# Fitting antibody side chains to a DUF493 family protein

The target, a DUF493 family protein from Bacteroidota, posed a problem of mixed chemistry. Its site set hydrophobic side chains and accessible backbone beside both positive and negative charges, so an antibody had to cover greasy surface while still satisfying polar groups. The structures and binding effects described here were all computed, not measured.

Target sequence: MDQDKLNQLRAKLDEVHQWPAVYMFKFILPNDHQKILHLKGLFNESVEFREQLSRNGNYVSITVKELVLNADTVFERYTHASKIEGIISL

Starting antibody Fv: VH: EVQLQQSGAELVKAGASVKLSCPASGLNITDDASHWVKQRPEQGLEWIGRIFPALGFTKFDPKFQGKATITADTSSNTAYLQLSSLTSEDTAVYYCARSKSSYLAYWGQGTTLTVSS VL: DIQMTQSSSSFSVSLGDRVTITCKATEDVGKNVAWYQQKPGSAPRLLISGASTRATGVPSRFSGSGSGKDYTLSITSLQTEDVATYYCQQSWYSPRTFGGGTKLEIK

This is the structural model for those sequences.
Amino acid sequence: MDQDKLNQLRAKLDEVHQWPAVYMFKFILPNDHQKILHLKGLFNESVEFREQLSRNGNYVSITVKELVLNADTVFERYTHASKIEGIISL
Amino acid sequence: EVQLQQSGAELVKAGASVKLSCPASGLNITDDASHWVKQRPEQGLEWIGRIFPALGFTKFDPKFQGKATITADTSSNTAYLQLSSLTSEDTAVYYCARSKSSYLAYWGQGTTLTVSS
Amino acid sequence: DIQMTQSSSSFSVSLGDRVTITCKATEDVGKNVAWYQQKPGSAPRLLISGASTRATGVPSRFSGSGSGKDYTLSITSLQTEDVATYYCQQSWYSPRTFGGGTKLEIK
């Protein structure tokens, strides 16, 4: 992601949020135990995850709320998650 | 029984575009991702990208950014691969495949594309 | 991108042999490794998922193992129908990547 786009997104997030804030992250990914553990490992160990399997069981929706200090932390979480093959960040 | 019935062979001139189709039966394409894989003559397999039709999200190997477009039509249960600005390097067999979770469990028979000068 | 290296491009084998095909990743891929079999003129077929799980209908003479960066496909008691090219694939990191393939040829 180029720096100009990051700066625009940061400005939009800063406009809507007062940091620190609880941010809700949402993902859809293949129902693979190791991938799910990897995704969860990107977040503070104290957070709770809400999981919902798809009707056919092939993928899982994961929602997590985490207290974040700034917009850059939000970008960091999505950037690291985006490396997981098959993930969709919402 | 799952079947992926890919469109027939194509002979296309360099510089043109082509759109390959992969209609499916025995599953709904909204159930998981549809993938495309390239295999040049006497060479290995290359993953091009995938679409998750339920939400319309795509992902590509960076090598195919700008070359390939992947779409899906849920009403006809069909995934598509469009290749633009064709060159001889695009001469290959193109497979569609459907994942079951992370793994390519179902494959089409392949479509041979020949790019002529 | 993660490179998957199959160190041998081909093996000359005899019927009944035990064959081991290796695949090395440039990074730990979390056992998100599959093995595909491709016979001439045919599409690939999924043999092994998750490094070690046989797909439905795959004979028990096929087995997979490995962790971290190092993965193997083993075929015991090689049969004539096992003559094919075998590809590993990692699907842990985007983009997913295949190994270069290993072709089995009968002596």

Residues are numbered sequentially along each chain. At the start, the heavy chain met the target around N58, Y59 and I88, while the light chain faced the helix bearing Q34, K35 and H38 and the stretch from K83 to E85. Each step was made from the running best and compared with it.

## Step 1: light G30I + light Y93F

Light G30 only grazed target Q34, and light Y93 rested against target K83. Changing both was predicted to be neutral, so the starting design remained the running best. I30 packed against Q34, but F93 made only glancing contact with K83 and E85, and light N32 lost its hydrogen bond to target D32. Gains and losses may have cancelled.

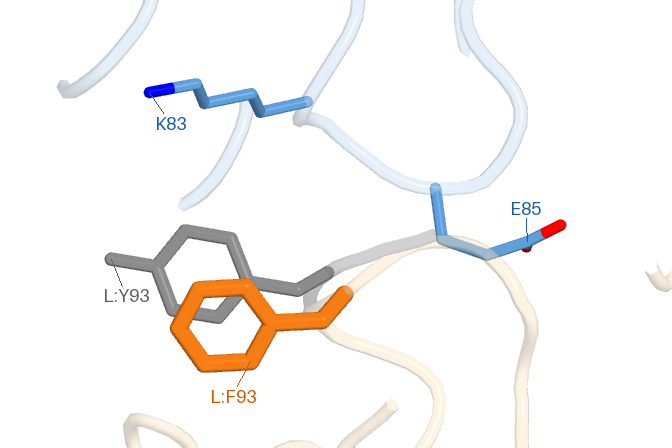
Light Y93F near target K83 and E85, with the old side chain in gray, the new one in orange and target residues in blue. The close-ups each come from a single predicted structure, whose polar contacts are dashed; the text goes by what most predictions agree on, which may be fewer bonds.

## Step 2: heavy S101D

Heavy S101 hydrogen-bonded to the backbone of target N58. With aspartate there, computed binding went down sharply, and the edit was dropped. No reliable pose emerged to explain this, though a carboxylate is costly to bury and cannot donate a hydrogen bond as serine does.

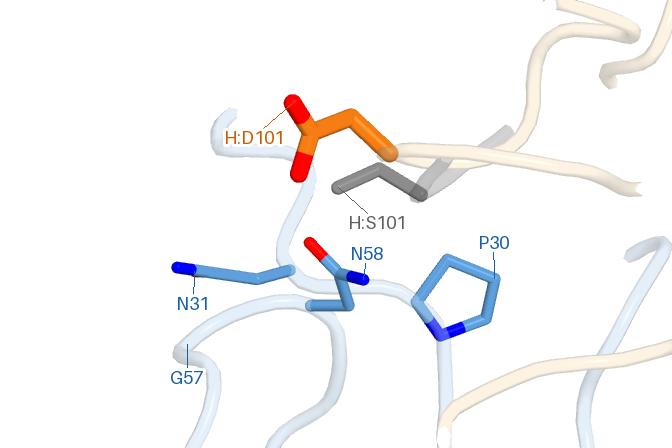
Heavy S101D laid onto the earlier pose, with target P30, N31, G57 and N58.

## Step 3: heavy S102K

Heavy S102 formed a hydrogen bond with target K35. Lysine was predicted to be strongly deleterious and was not kept. The complex could not be modelled with confidence, but a long, positive side chain beside K35 plausibly brought crowding and repulsion.

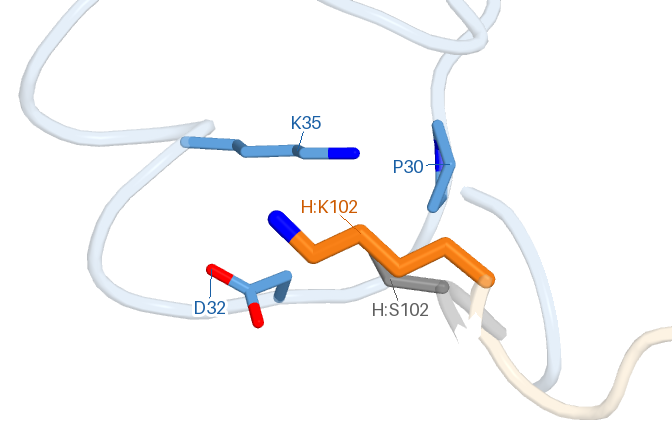
Heavy S102K laid onto the earlier pose, with target P30, D32 and K35.

## Step 4: heavy F52Y + light S94V

Heavy F52 lay against target Y59 and I88. Light S94 made a backbone-to-backbone hydrogen bond with target K83 and leaned on E85. The pair was expected to hurt binding badly and was discarded. No dependable pose was found. A hydroxyl added to a hydrophobic contact could have been responsible, as could a branched, nonpolar side chain beside E85.

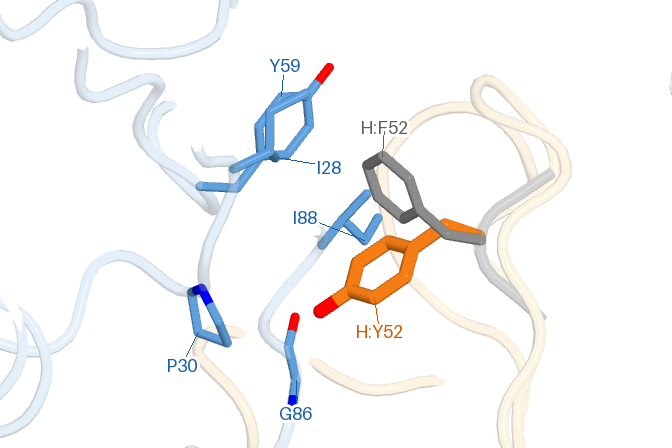
Heavy F52Y laid onto the earlier pose, with target I28, P30, Y59, G86 and I88.

## Step 5: heavy A33M

Heavy A33 had no consistent contact with the target. With methionine, computed binding went up, and this design became the running best. M33 packed against target Y59 and I88, and its backbone hydrogen-bonded to Y59. The flexible, nonpolar side chain probably filled space that alanine was too short to reach.

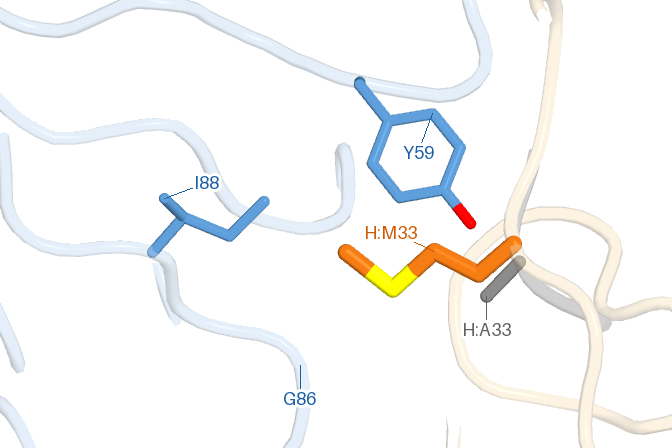
Heavy A33M with target Y59, G86 and I88.

## Step 6: heavy R50M + heavy K59D

Heavy R50 formed a salt bridge with target E85, lay against G86 and hydrogen-bonded to the backbone of I87. Heavy K59 just brushed target S82. Replacing both was predicted to be highly deleterious, and neither edit was kept. The antibody took a different pose, in which M50 had no lasting contact and D59 only skimmed target L90. Losing the arginine's polar bonds is a likely cause, although the accompanying charge reversal may also have mattered.

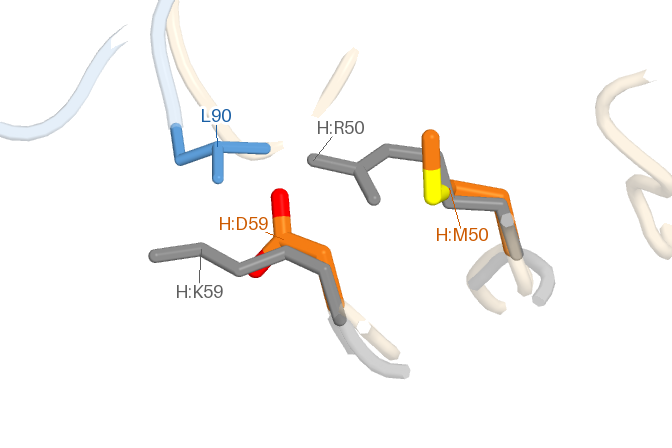
Heavy R50M + heavy K59D near target L90, with the old binder laid onto the new pose.

## Step 7: light N32Y + light R96Y

Light N32 hydrogen-bonded to target D32, while light R96 packed against target E85 and formed a salt bridge with it. Computed binding fell steeply with the two tyrosines, leaving the running best unchanged. There was no trustworthy pose to inspect. Tyrosine could not replace the arginine's charge, and it may have been too bulky in place of the asparagine.

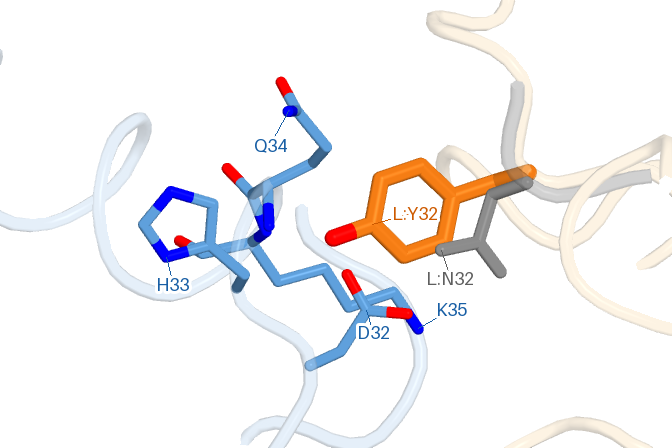
Light N32Y laid onto the earlier pose, with target D32, H33, Q34 and K35.

## Step 8: heavy F57W + heavy K100G

Heavy F57 covered target I88 and L90, and heavy K100 lay at the fringe of target N58. Together the edits were expected to hurt considerably, so they were set aside. W57 added contact with target S89, and G100 stayed marginal. Despite some gains elsewhere, hydrogen bonds were lost from heavy D32 to target N58, heavy R50 to target I87, and heavy S101 to target N31. The larger ring may have shifted the heavy chain, or glycine may have loosened its loop.

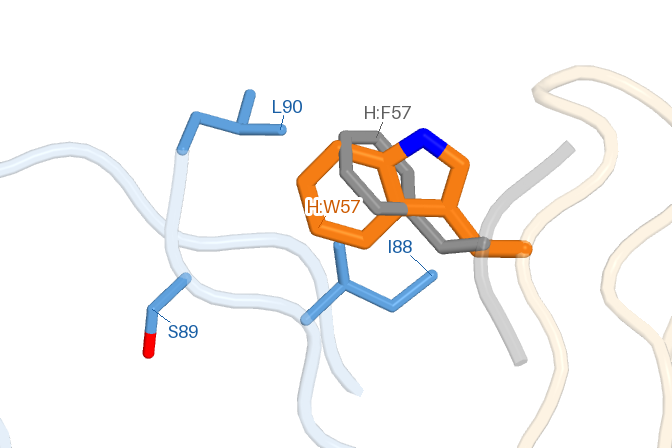
Heavy F57W with target I88, S89 and L90.

## Step 9: light G30I + light W92Y

Light G30 was still scarcely in contact with target Q34. Light W92 spread across target Q34, K35 and H38 and shared a backbone hydrogen bond with E85. This combination was predicted to be beneficial, and both edits entered the running best. I30 packed against Q34, while Y92 kept the tryptophan's contacts and added a hydrogen bond to H38. Light S94 also gained one to target E85, though heavy S101 lost its bond to target N31.

Tyrosine offers both a flat face and a hydroxyl, which may suit this polar helix. G30I had been part of a neutral pair in step 1, but neither edit was tested alone, so the credit stays with the pair.

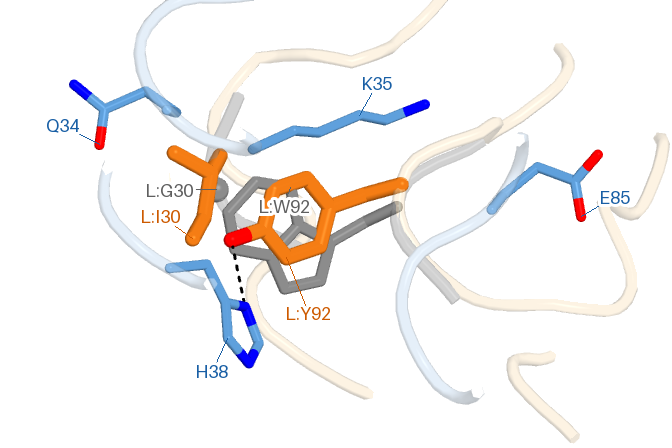
Light W92Y + light G30I with target Q34, K35, H38 and E85.

## Step 10: light I30L

Light I30 sat against target Q34. Leucine left computed binding essentially unchanged, and isoleucine was retained. L30 made the same contact, and light Y92 picked up a hydrogen bond to the Q34 backbone. The position seemed indifferent to where the side chain branched.

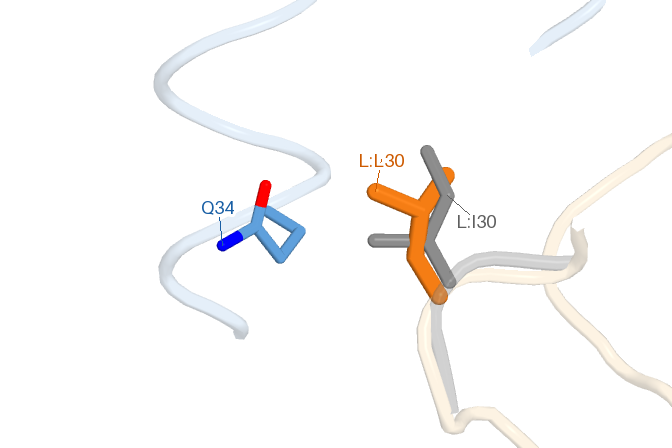
Light I30L with target Q34.

## Step 11: light S91I + light Y92D

Light S91 hydrogen-bonded through its backbone to target K35. Light Y92 lay across target Q34, K35 and H38, with hydrogen bonds to H38 and the E85 backbone. Computed binding went far down when both were replaced, and the variant was dropped. The hydrogen bonds at both positions survived, but D92 no longer packed against the helix, and several heavy-chain contacts rearranged. Polar bonds apparently could not stand in for the ring, though the bulk of I91 may have contributed.

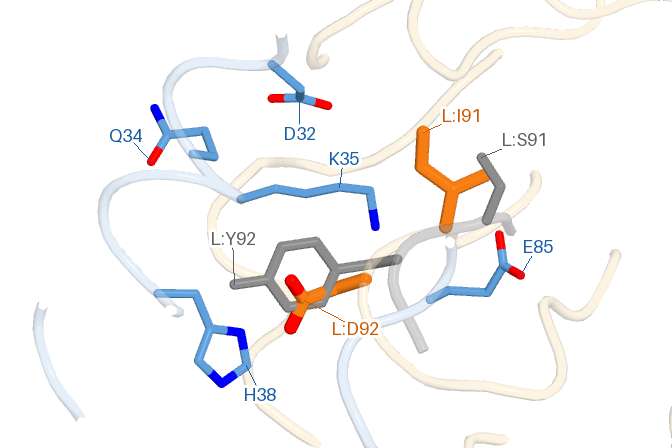
Light Y92D + light S91I with target D32, Q34, K35, H38 and E85.

## Step 12: heavy S101V + light Y92L

In the running best, heavy S101 only skirted target P30, N31, N58 and Y59, while light Y92 covered the helix. These edits were predicted to be severely deleterious and were not carried forward. V101 packed against target P30, N31, D32 and N58, but L92 kept only its backbone bond to E85. The lost helix contacts may have outweighed anything valine added.

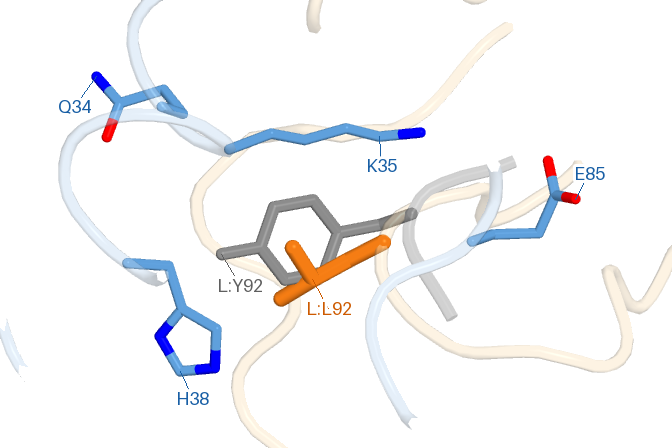
Light Y92L with target Q34, K35, H38 and E85.

## Step 13: heavy S101Y + light Y92I

The same two residues were changed, heavy S101 from its loose contact near target N58 and light Y92 from its seat on the helix. The pair was expected to hurt, though less than the previous one, and the running best stood. Y101 packed against target N31 and N58. I92 held on to target K35 and the E85 backbone but lost Q34 and H38. An aliphatic side chain again seemed an incomplete substitute for the ring, although the effect of Y101 could not be separated.

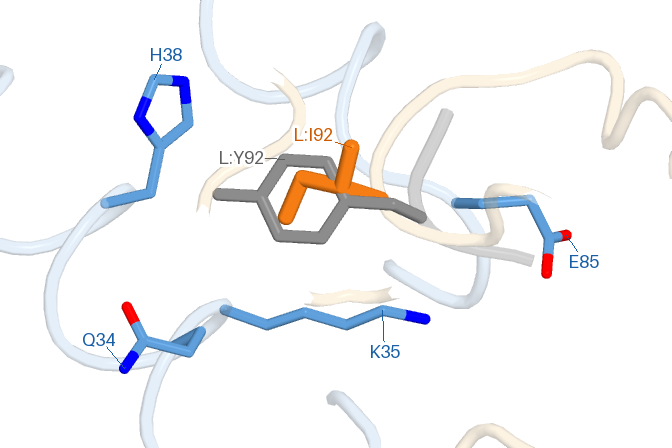
Light Y92I with target Q34, K35, H38 and E85.

## Step 14: light Y92R

Here light Y92, which spanned target Q34, K35 and H38, was changed alone. Computed binding dropped heavily, so tyrosine stayed. R92 hydrogen-bonded to H38 and to the backbones of Q34 and E85, yet it packed only against H38. Heavy D32 also lost its bond to target N56. Reduced packing fits the other replacements of this tyrosine, and a positive charge near K35 may have added to the cost.

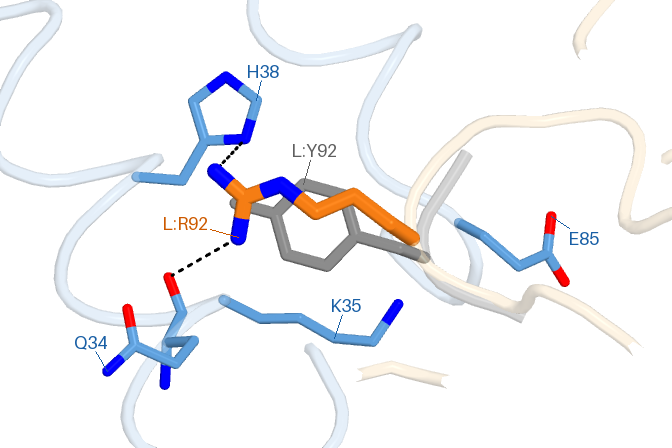
Light Y92R with target Q34, K35, H38 and E85.

## Step 15: heavy K100E + heavy S101P

Heavy K100 hardly reached target N58, and heavy S101 made only faint contact with target P30, N31, N58 and Y59. The two edits were predicted to be beneficial and gave a new running best. E100 remained peripheral, while P101 packed against P30, N58 and Y59. Heavy F52 gained packing on target Y59, and heavy D32 traded its hydrogen bond to target N56 for one to Y59. Light Y92 gained a bond to the target Q34 backbone, whereas heavy S99 and S102 lost theirs to target Y59 and K35, respectively.

Proline may have supplied a compact nonpolar surface and stiffened the loop. The charge reversal could also have helped, although the contacts do not show how.

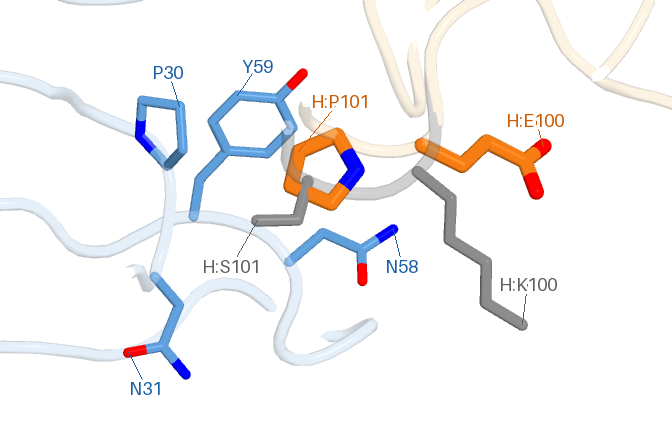
Heavy S101P + heavy K100E with target P30, N31, N58 and Y59.

## What the predictions favor

The best design overall carried heavy A33M + K100E + S101P and light G30I + W92Y. Its interface was modelled with confidence, and its predicted binding was far better than that of the start.

Final antibody Fv: VH: EVQLQQSGAELVKAGASVKLSCPASGLNITDDMSHWVKQRPEQGLEWIGRIFPALGFTKFDPKFQGKATITADTSSNTAYLQLSSLTSEDTAVYYCARSEPSYLAYWGQGTTLTVSS VL: DIQMTQSSSSFSVSLGDRVTITCKATEDVIKNVAWYQQKPGSAPRLLISGASTRATGVPSRFSGSGSGKDYTLSITSLQTEDVATYYCQQSYYSPRTFGGGTKLEIK

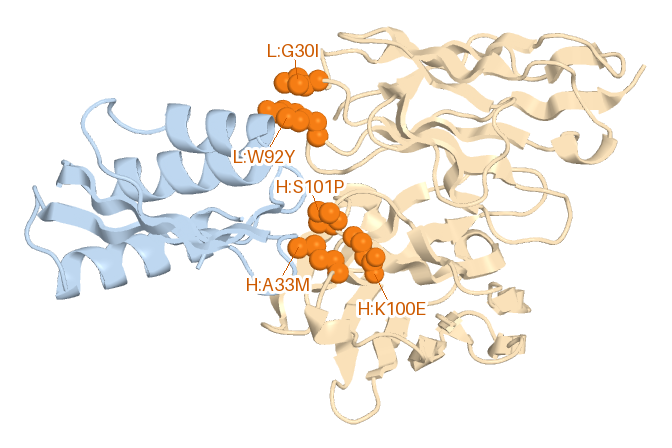
The whole final complex, with the target in pale blue, the binder in pale orange and side chains that differ from the start as orange spheres.

On the heavy chain, the predictions favor nonpolar cover for target Y59, I88 and L90: methionine at 33, the only edit that improved computed binding by itself, alongside phenylalanines at 52 and 57. Proline at heavy 101, tested together with E100, suited the surface at target P30, N58 and Y59. On the light chain, they favor an aromatic ring at 92 across target Q34, K35 and H38, with tyrosine in the best design, and accept either isoleucine or leucine at 30.

Around that packing, the favored designs kept arginines at heavy 50 and light 96 paired with target E85, heavy D32 bonded to target N58, and the backbone hydrogen bonds of light 91, 92 and 94. The predictions argue against aspartate at heavy 101, lysine at heavy 102 and arginine at light 92. On the weaker evidence of paired edits, they also discourage removing either arginine that meets E85, enlarging the rings at heavy 52 and 57, or giving up the ring at light 92 for an aliphatic or acidic side chain.